# Designing a nanobody against a TonB C-terminal domain-containing protein

The starting design is a 117-residue nanobody (VHH) that sits against a strand and a helix of its target, a TonB C-terminal domain-containing protein from unclassified Flavobacteriales. All structures and binding effects described here are computed, not measured.

Target sequence: MSLNNSKKKKFIQKSEYPGGIEGLRSFIKNNLKYPQKALENKIEGNVLVKYKVNSIGEIFNIQIIQGLGFGCDEEAIRIIKKLKYPKLLNRKIKVTTNKKISIKFRLPKRRDNIVINYQIIK

Starting design: QVQLQESGGGLVQAGGSLRLSCKASGIIVSEYWMTWYRQAPGKERELVALIDEDRMLVTVDSVKGRFTISRDNVQNTVYLEMNNLKPEDTAVYYCNALNFKAGVSYWGQGTQVTVSS

Residues are numbered sequentially along each chain, not by an antibody scheme. The binder's L57, T59 and D61 form backbone hydrogen bonds with I62 and I64 on the target strand. Beside them, binder M56 and V58 meet a hydrophobic patch made of target I59, I62, I64 and I77.

On the target helix, binder W33 lies across I77, R78 and K81, while binder D52 and E53 both form salt bridges with K81. The binder's Y37 hydrogen-bonds to target E74, and its F100 rests against target R78. Each mutant is built on, and compared with, the best design so far, called the parent.

1. Following M56I+L57V, the complex shows impaired binding in the prediction. In the parent, CDR2 residue M56 touches target I59, I62 and K81, and L57 bonds through its backbone to target I62. The mutant cannot be placed reliably. Both new side chains branch close to the backbone and may fit this stretch poorly, but their effects cannot be separated.

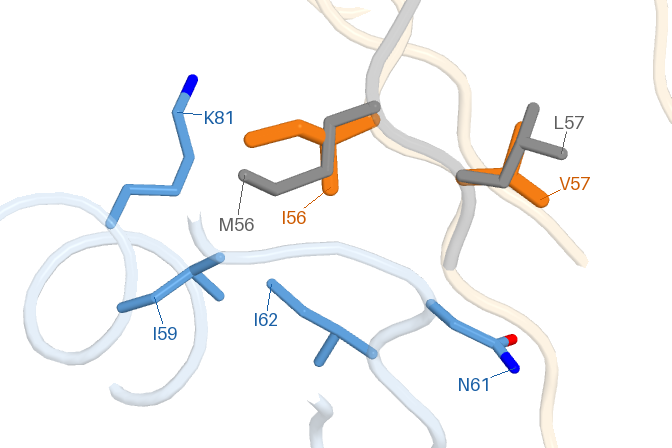
M56I+L57V near target I59, I62 and K81, with old side chains in gray, new ones in orange and target residues in blue. These views use one predicted model apiece and draw its polar contacts as dashes; the text goes by what most predictions agree on, which may be fewer bonds.

2. As for V58D, the binder is predicted to end up binding far worse. V58, in CDR2, nestles among target I62, I64 and I77, whereas the aspartate mutant has no dependable placement. A carboxylate among three isoleucines would give up its water without gaining a polar partner, which probably explains the loss.

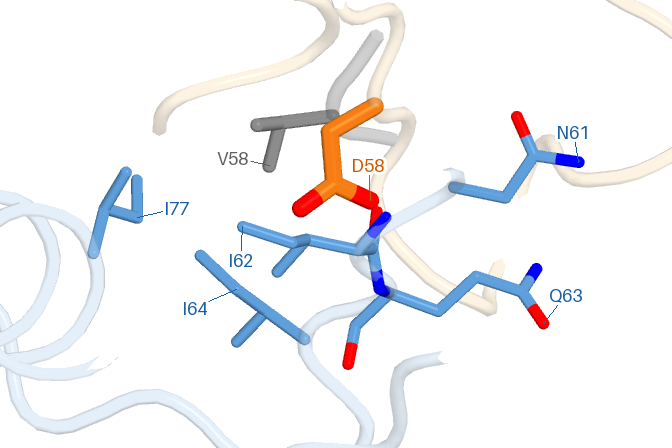
V58D overlaid on the parent's pose, near target I62, I64 and I77.

3. W33I is predicted to be strongly affinity-reducing. The CDR1 tryptophan spreads over target I77, R78 and K81, and with isoleucine the docking becomes uncertain. A broad aromatic ring suits the long arginine and lysine side chains, and isoleucine likely covers too little of them.

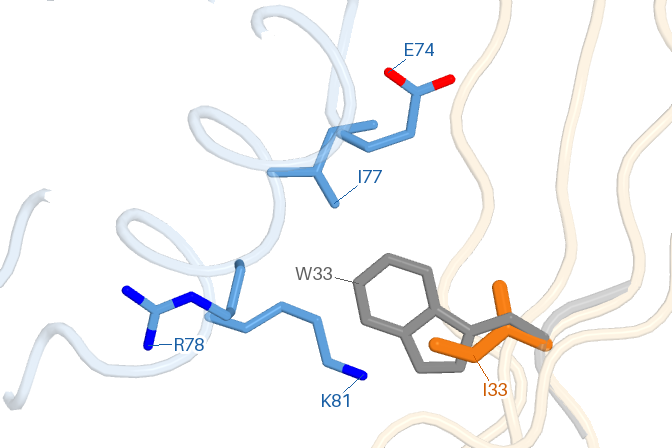
W33I overlaid on the parent's pose, near target I77, R78 and K81.

4. With L57I+V58Y, the binder appears in the model to hold the target much less tightly. The parent pairs the backbone of L57 with target I62 and fits V58 among the target isoleucines, but the mutant finds no trustworthy arrangement. Tyrosine may be too bulky for the valine's space, although L57I could also contribute.

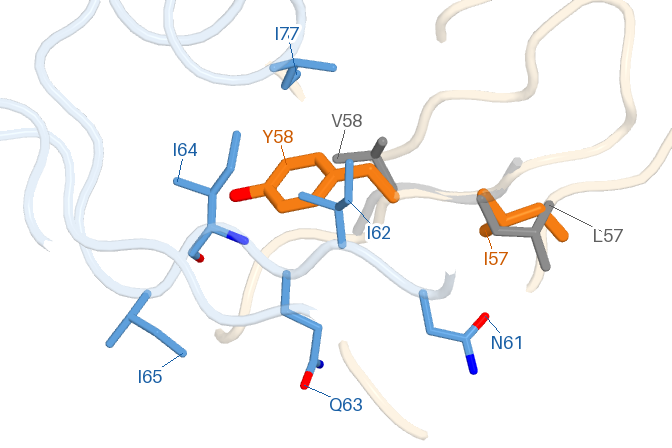
L57I+V58Y overlaid on the parent's pose, near target I62, I64 and I77.

5. For M56L, predicted binding to the target is higher. Leucine keeps the methionine's contacts with target I62 and K81 and touches F60 in place of I59. A less flexible hydrophobic side chain plausibly fits this spot more snugly. M56L is carried forward in the new parent.

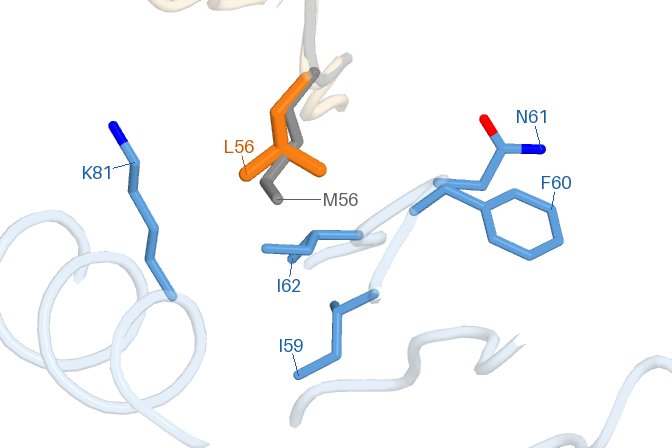
M56L beside target I59, F60, I62 and K81.

6. The D52Y+D54Y mutant looks, by computation, like a far worse binder than the parent. In CDR2, D52 forms a salt bridge with target K81, while D54 has no lasting target contact. The mutant's position on the target is unresolved. Losing the bridge is the likelier cause, though two added rings could also disturb the loop.

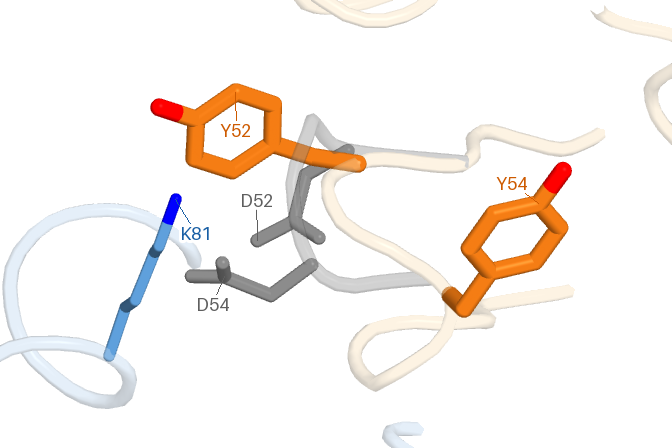
D52Y+D54Y overlaid on the parent's pose, near target K81.

7. Following W33D+D52W, the modelled complex shows severely impaired binding. The swap removes both the ring covering target I77, R78 and K81 and one salt bridge to K81, and no reliable complex emerges. The binder has the same residue types as before, so their placement seems to be what counts.

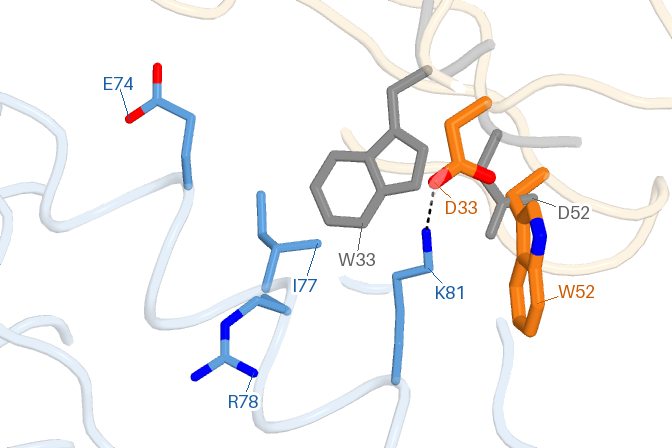
W33D+D52W near target I77, R78 and K81.

8. As for V29I+V104A, the binder ends up with far worse predicted binding. Neither position 29 in CDR1 nor 104 in CDR3 touches the target consistently, before or after. Even so, the binder shifts, and a hydrogen bond from its D61 to target Q63 is lost. The effect is presumably indirect, and the contacts do not show which change causes it.

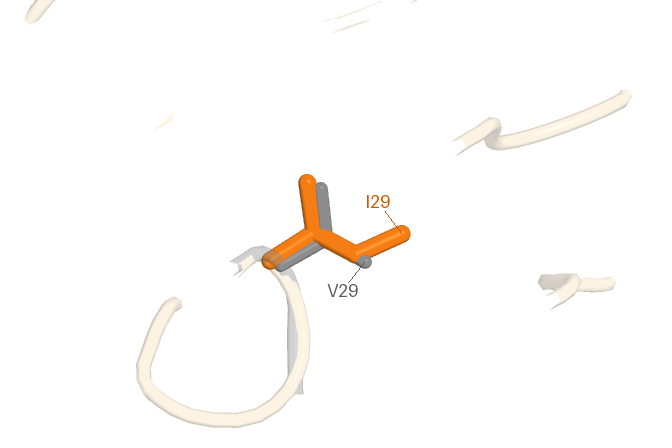
V29I, with no target residue close enough to be drawn.

9. D52A is computed to be strongly affinity-reducing. Alanine cannot make the salt bridge to target K81, and the binder's placement becomes doubtful. Because this change adds no bulk, it points to the missing carboxylate itself. Binder E53 apparently cannot make up for it.

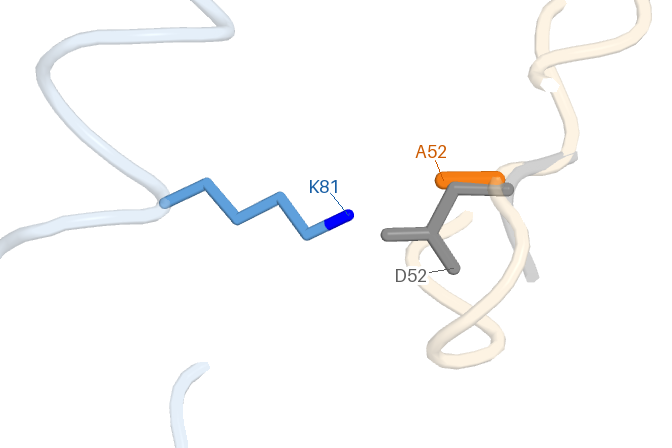
D52A overlaid on the parent's pose, near target K81.

10. With D52L, the binder is expected to bind the target much less tightly. Leucine is close to aspartate in shape but offers no charge to target K81, and again no convincing pose is found. Restoring the volume without the acid does not seem to help.

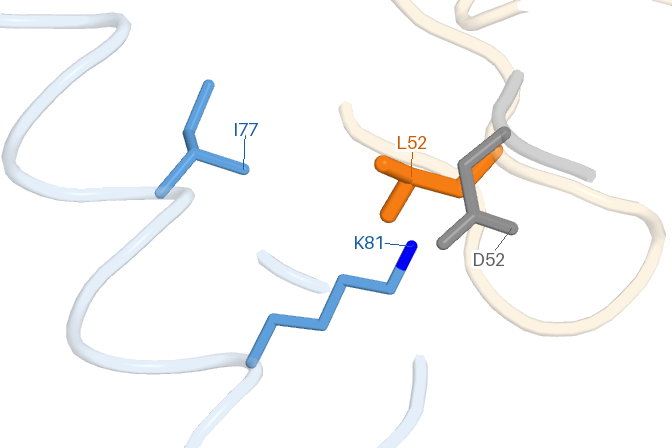
D52L overlaid on the parent's pose, near target I77 and K81.

11. For E53I, computed binding is far lower. This CDR2 glutamate supplies the other salt bridge to target K81, and the isoleucine mutant cannot be docked with certainty. The lysine appears to need both acidic partners.

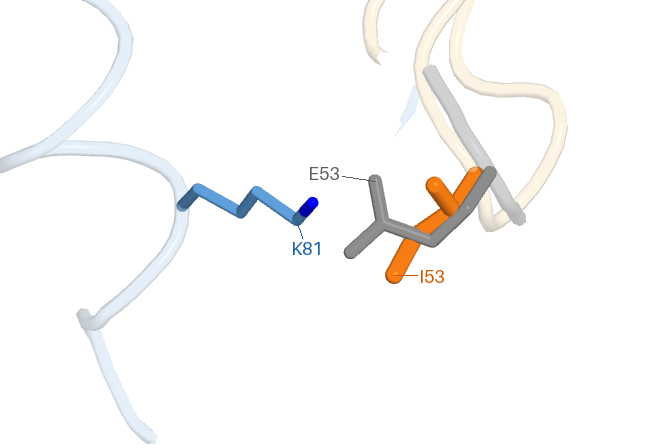
E53I overlaid on the parent's pose, near target K81.

12. The E53D+F100Y mutant looks like a worse binder than the parent in the prediction. D53 still forms a salt bridge with target K81, and Y100, in CDR3, leans on target R78 as the phenylalanine does. With the same partners retained, the contacts do not explain the decline. The shorter acid or the added hydroxyl may fit less well.

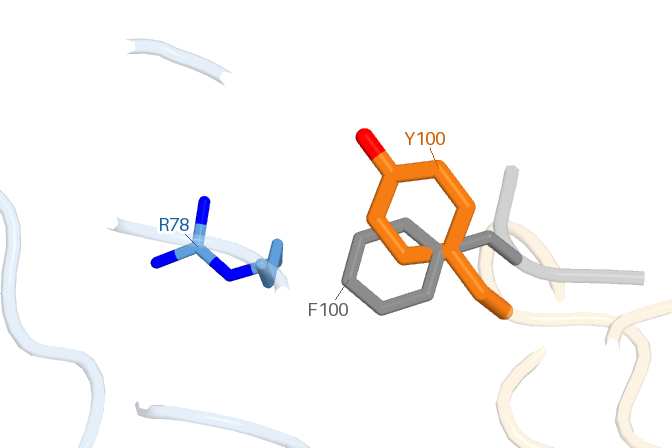
F100Y beside target R78.

13. Following E53Y+T59I, the complex shows greatly impaired binding in the model. The parent's E53 pairs with target K81, and its CDR2 residue T59 makes backbone bonds to target I62 and I64. The mutant has no settled pose. Isoleucine could in principle keep those backbone bonds, so the lost charge is the readier explanation, but T59I is not tested alone.

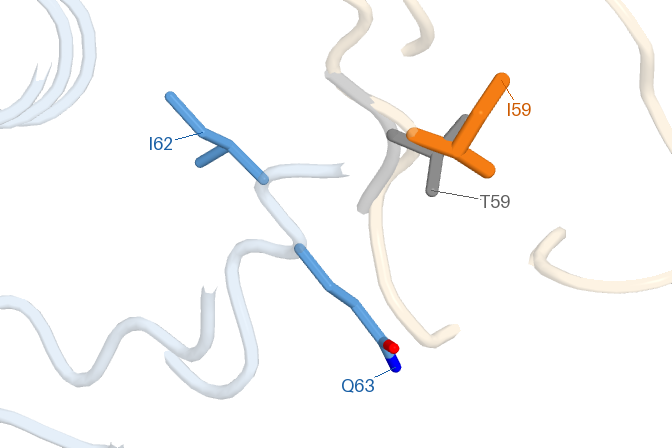
T59I overlaid on the parent's pose, near target I62 and Q63.

14. As for L56M+F100I, the binder is predicted to end up binding far worse. The restored methionine touches target I59 again in place of F60, and I100 still meets target R78. The binder shifts, and its D61 loses the hydrogen bond to target Q63. Undoing M56L probably accounts for part of the drop, and its size suggests that isoleucine at 100 adds to it.

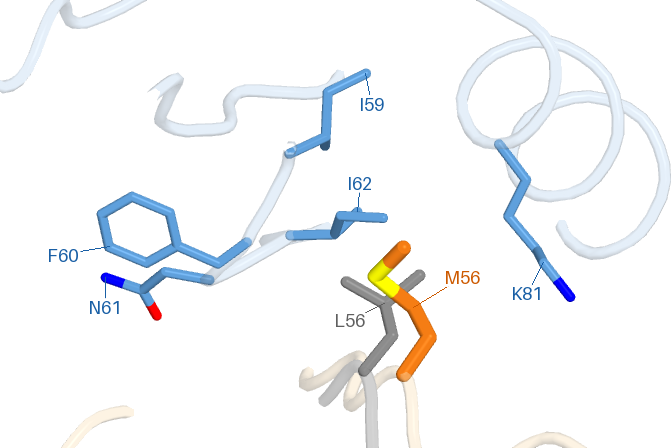
L56M beside target I59, F60, I62 and K81.

15. V58Y+T59W is expected to be strongly affinity-reducing. Two large rings replace the valine that sits among target I62, I64 and I77 and the threonine that pairs with the target strand. No credible docking results. Both mutants containing V58Y fare badly, which fits crowding at 58, though each carries a second change.

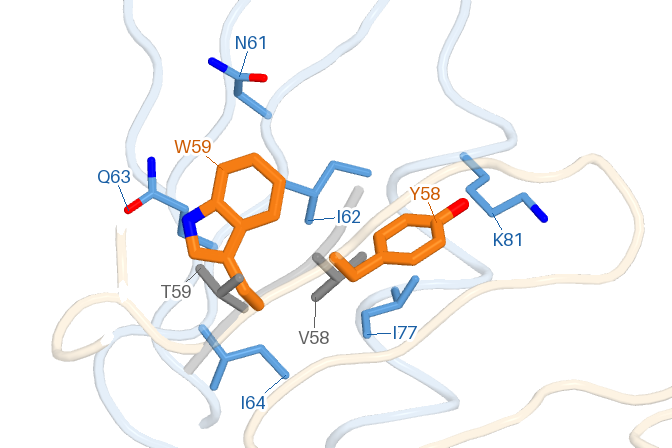
V58Y+T59W near target I62, Q63, I64 and I77.

16. With E53D, the binder appears by computation to bind much less tightly. The charge is kept, yet the parent's pose, with its bridge from E53 to target K81, gives way to an uncertain one. Glutamate's extra reach may matter. Aspartate does make the bridge alongside F100Y in mutant 12, however, so it is not simply too short, and the contacts leave the larger loss here unexplained.

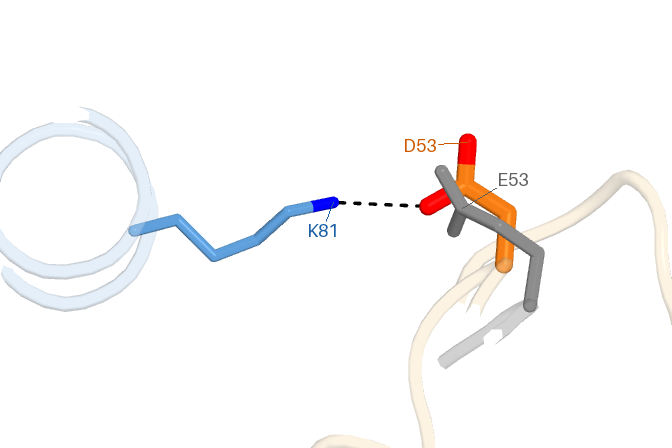
E53D near target K81.

17. For W33L, predicted binding is far lower. Leucine replaces the ring lying over target I77, R78 and K81, and the binder's location is again unclear. Together with W33I, this suggests that hydrophobicity is not enough and that the helix favors tryptophan's wide, flat surface.

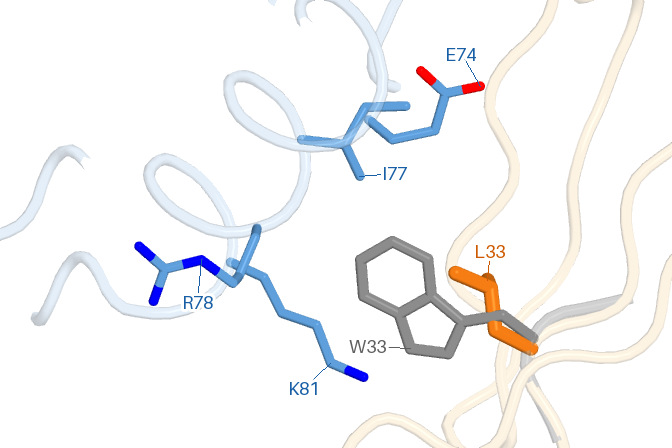
W33L overlaid on the parent's pose, near target I77, R78 and K81.

18. The L50V mutant looks, in the model, like a far worse binder than the parent. L50, in CDR2, only grazes target I77, yet shortening it leaves no secure placement. So light a contact hardly explains the result. The leucine may instead support neighboring binder side chains.

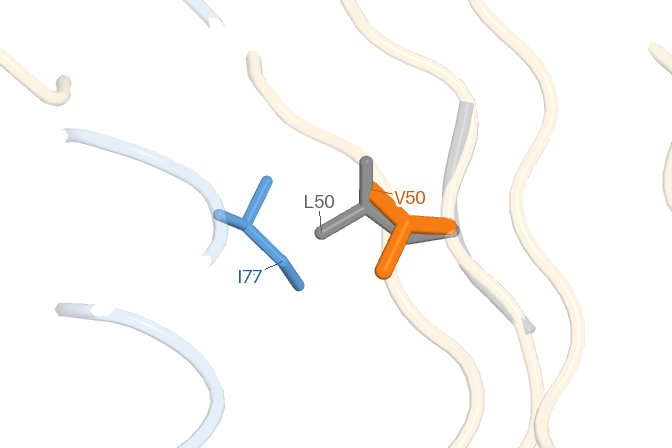
L50V overlaid on the parent's pose, near target I77.

19. Following F100Q+V104A, the complex shows greatly improved binding in the prediction. Q100 lies against target R78 as F100 does, and position 104 still makes no lasting target contact. A flexible, polar amide may suit the arginine, but no new hydrogen bond is seen. Neither change is tested alone, and V104A also occurs in the much weaker mutant 8, so the gain belongs to the pair. Both changes are kept.

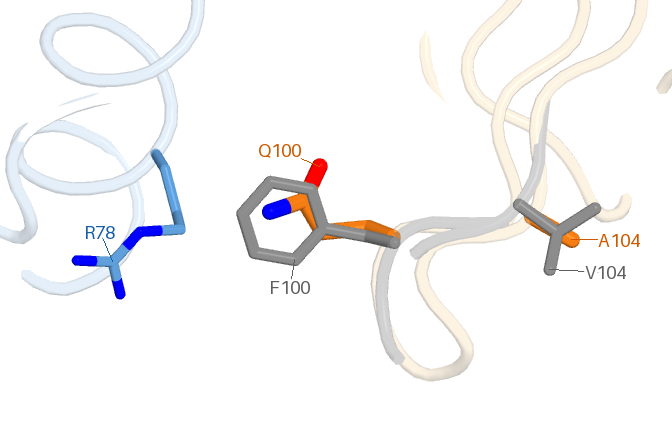
F100Q+V104A, shown with target R78.

The best design overall is M56L+F100Q+V104A, which is predicted to bind far better than the starting design and has a confidently modelled interface.

Final design: QVQLQESGGGLVQAGGSLRLSCKASGIIVSEYWMTWYRQAPGKERELVALIDEDRLLVTVDSVKGRFTISRDNVQNTVYLEMNNLKPEDTAVYYCNALNQKAGASYWGQGTQVTVSS

Its framework contributes alongside the CDRs. Binder Y37 and L47 meet target E74, E44 touches target F70, V60 touches target I64, and D61 hydrogen-bonds to target Q63 and I64. Binder K64 rests on target Q63 but also lies near target K50, a pairing of like charges that no mutant tests.

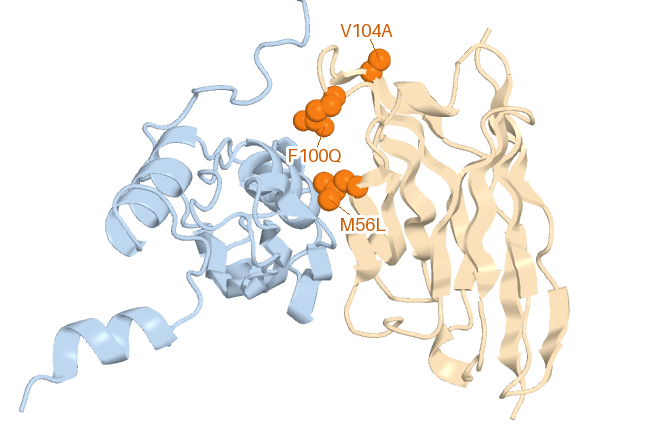
The whole final complex, with the target in pale blue, the binder in pale orange and the side chains that differ from the start as orange spheres.

Along the target strand, the predictions favor a binder that pairs its backbone with I62 and I64 through positions 57, 59 and 61. They favor a small hydrophobic side chain, valine, at binder position 58, and leucine at 56 against target F60 and I62. On the helix, they favor tryptophan at binder position 33 over target I77 and R78, and two acids, D52 and E53, facing target K81. Near target R78, glutamine at binder position 100 does best, in combination with alanine at 104.

The predictions argue against putting a charge, and probably a large ring, at binder position 58, replacing W33 with a smaller side chain, or removing either acid that faces K81. Even the conservative changes E53D and L50V are predicted to be costly, so a similar side chain or a light contact is no guarantee that a change will be tolerated.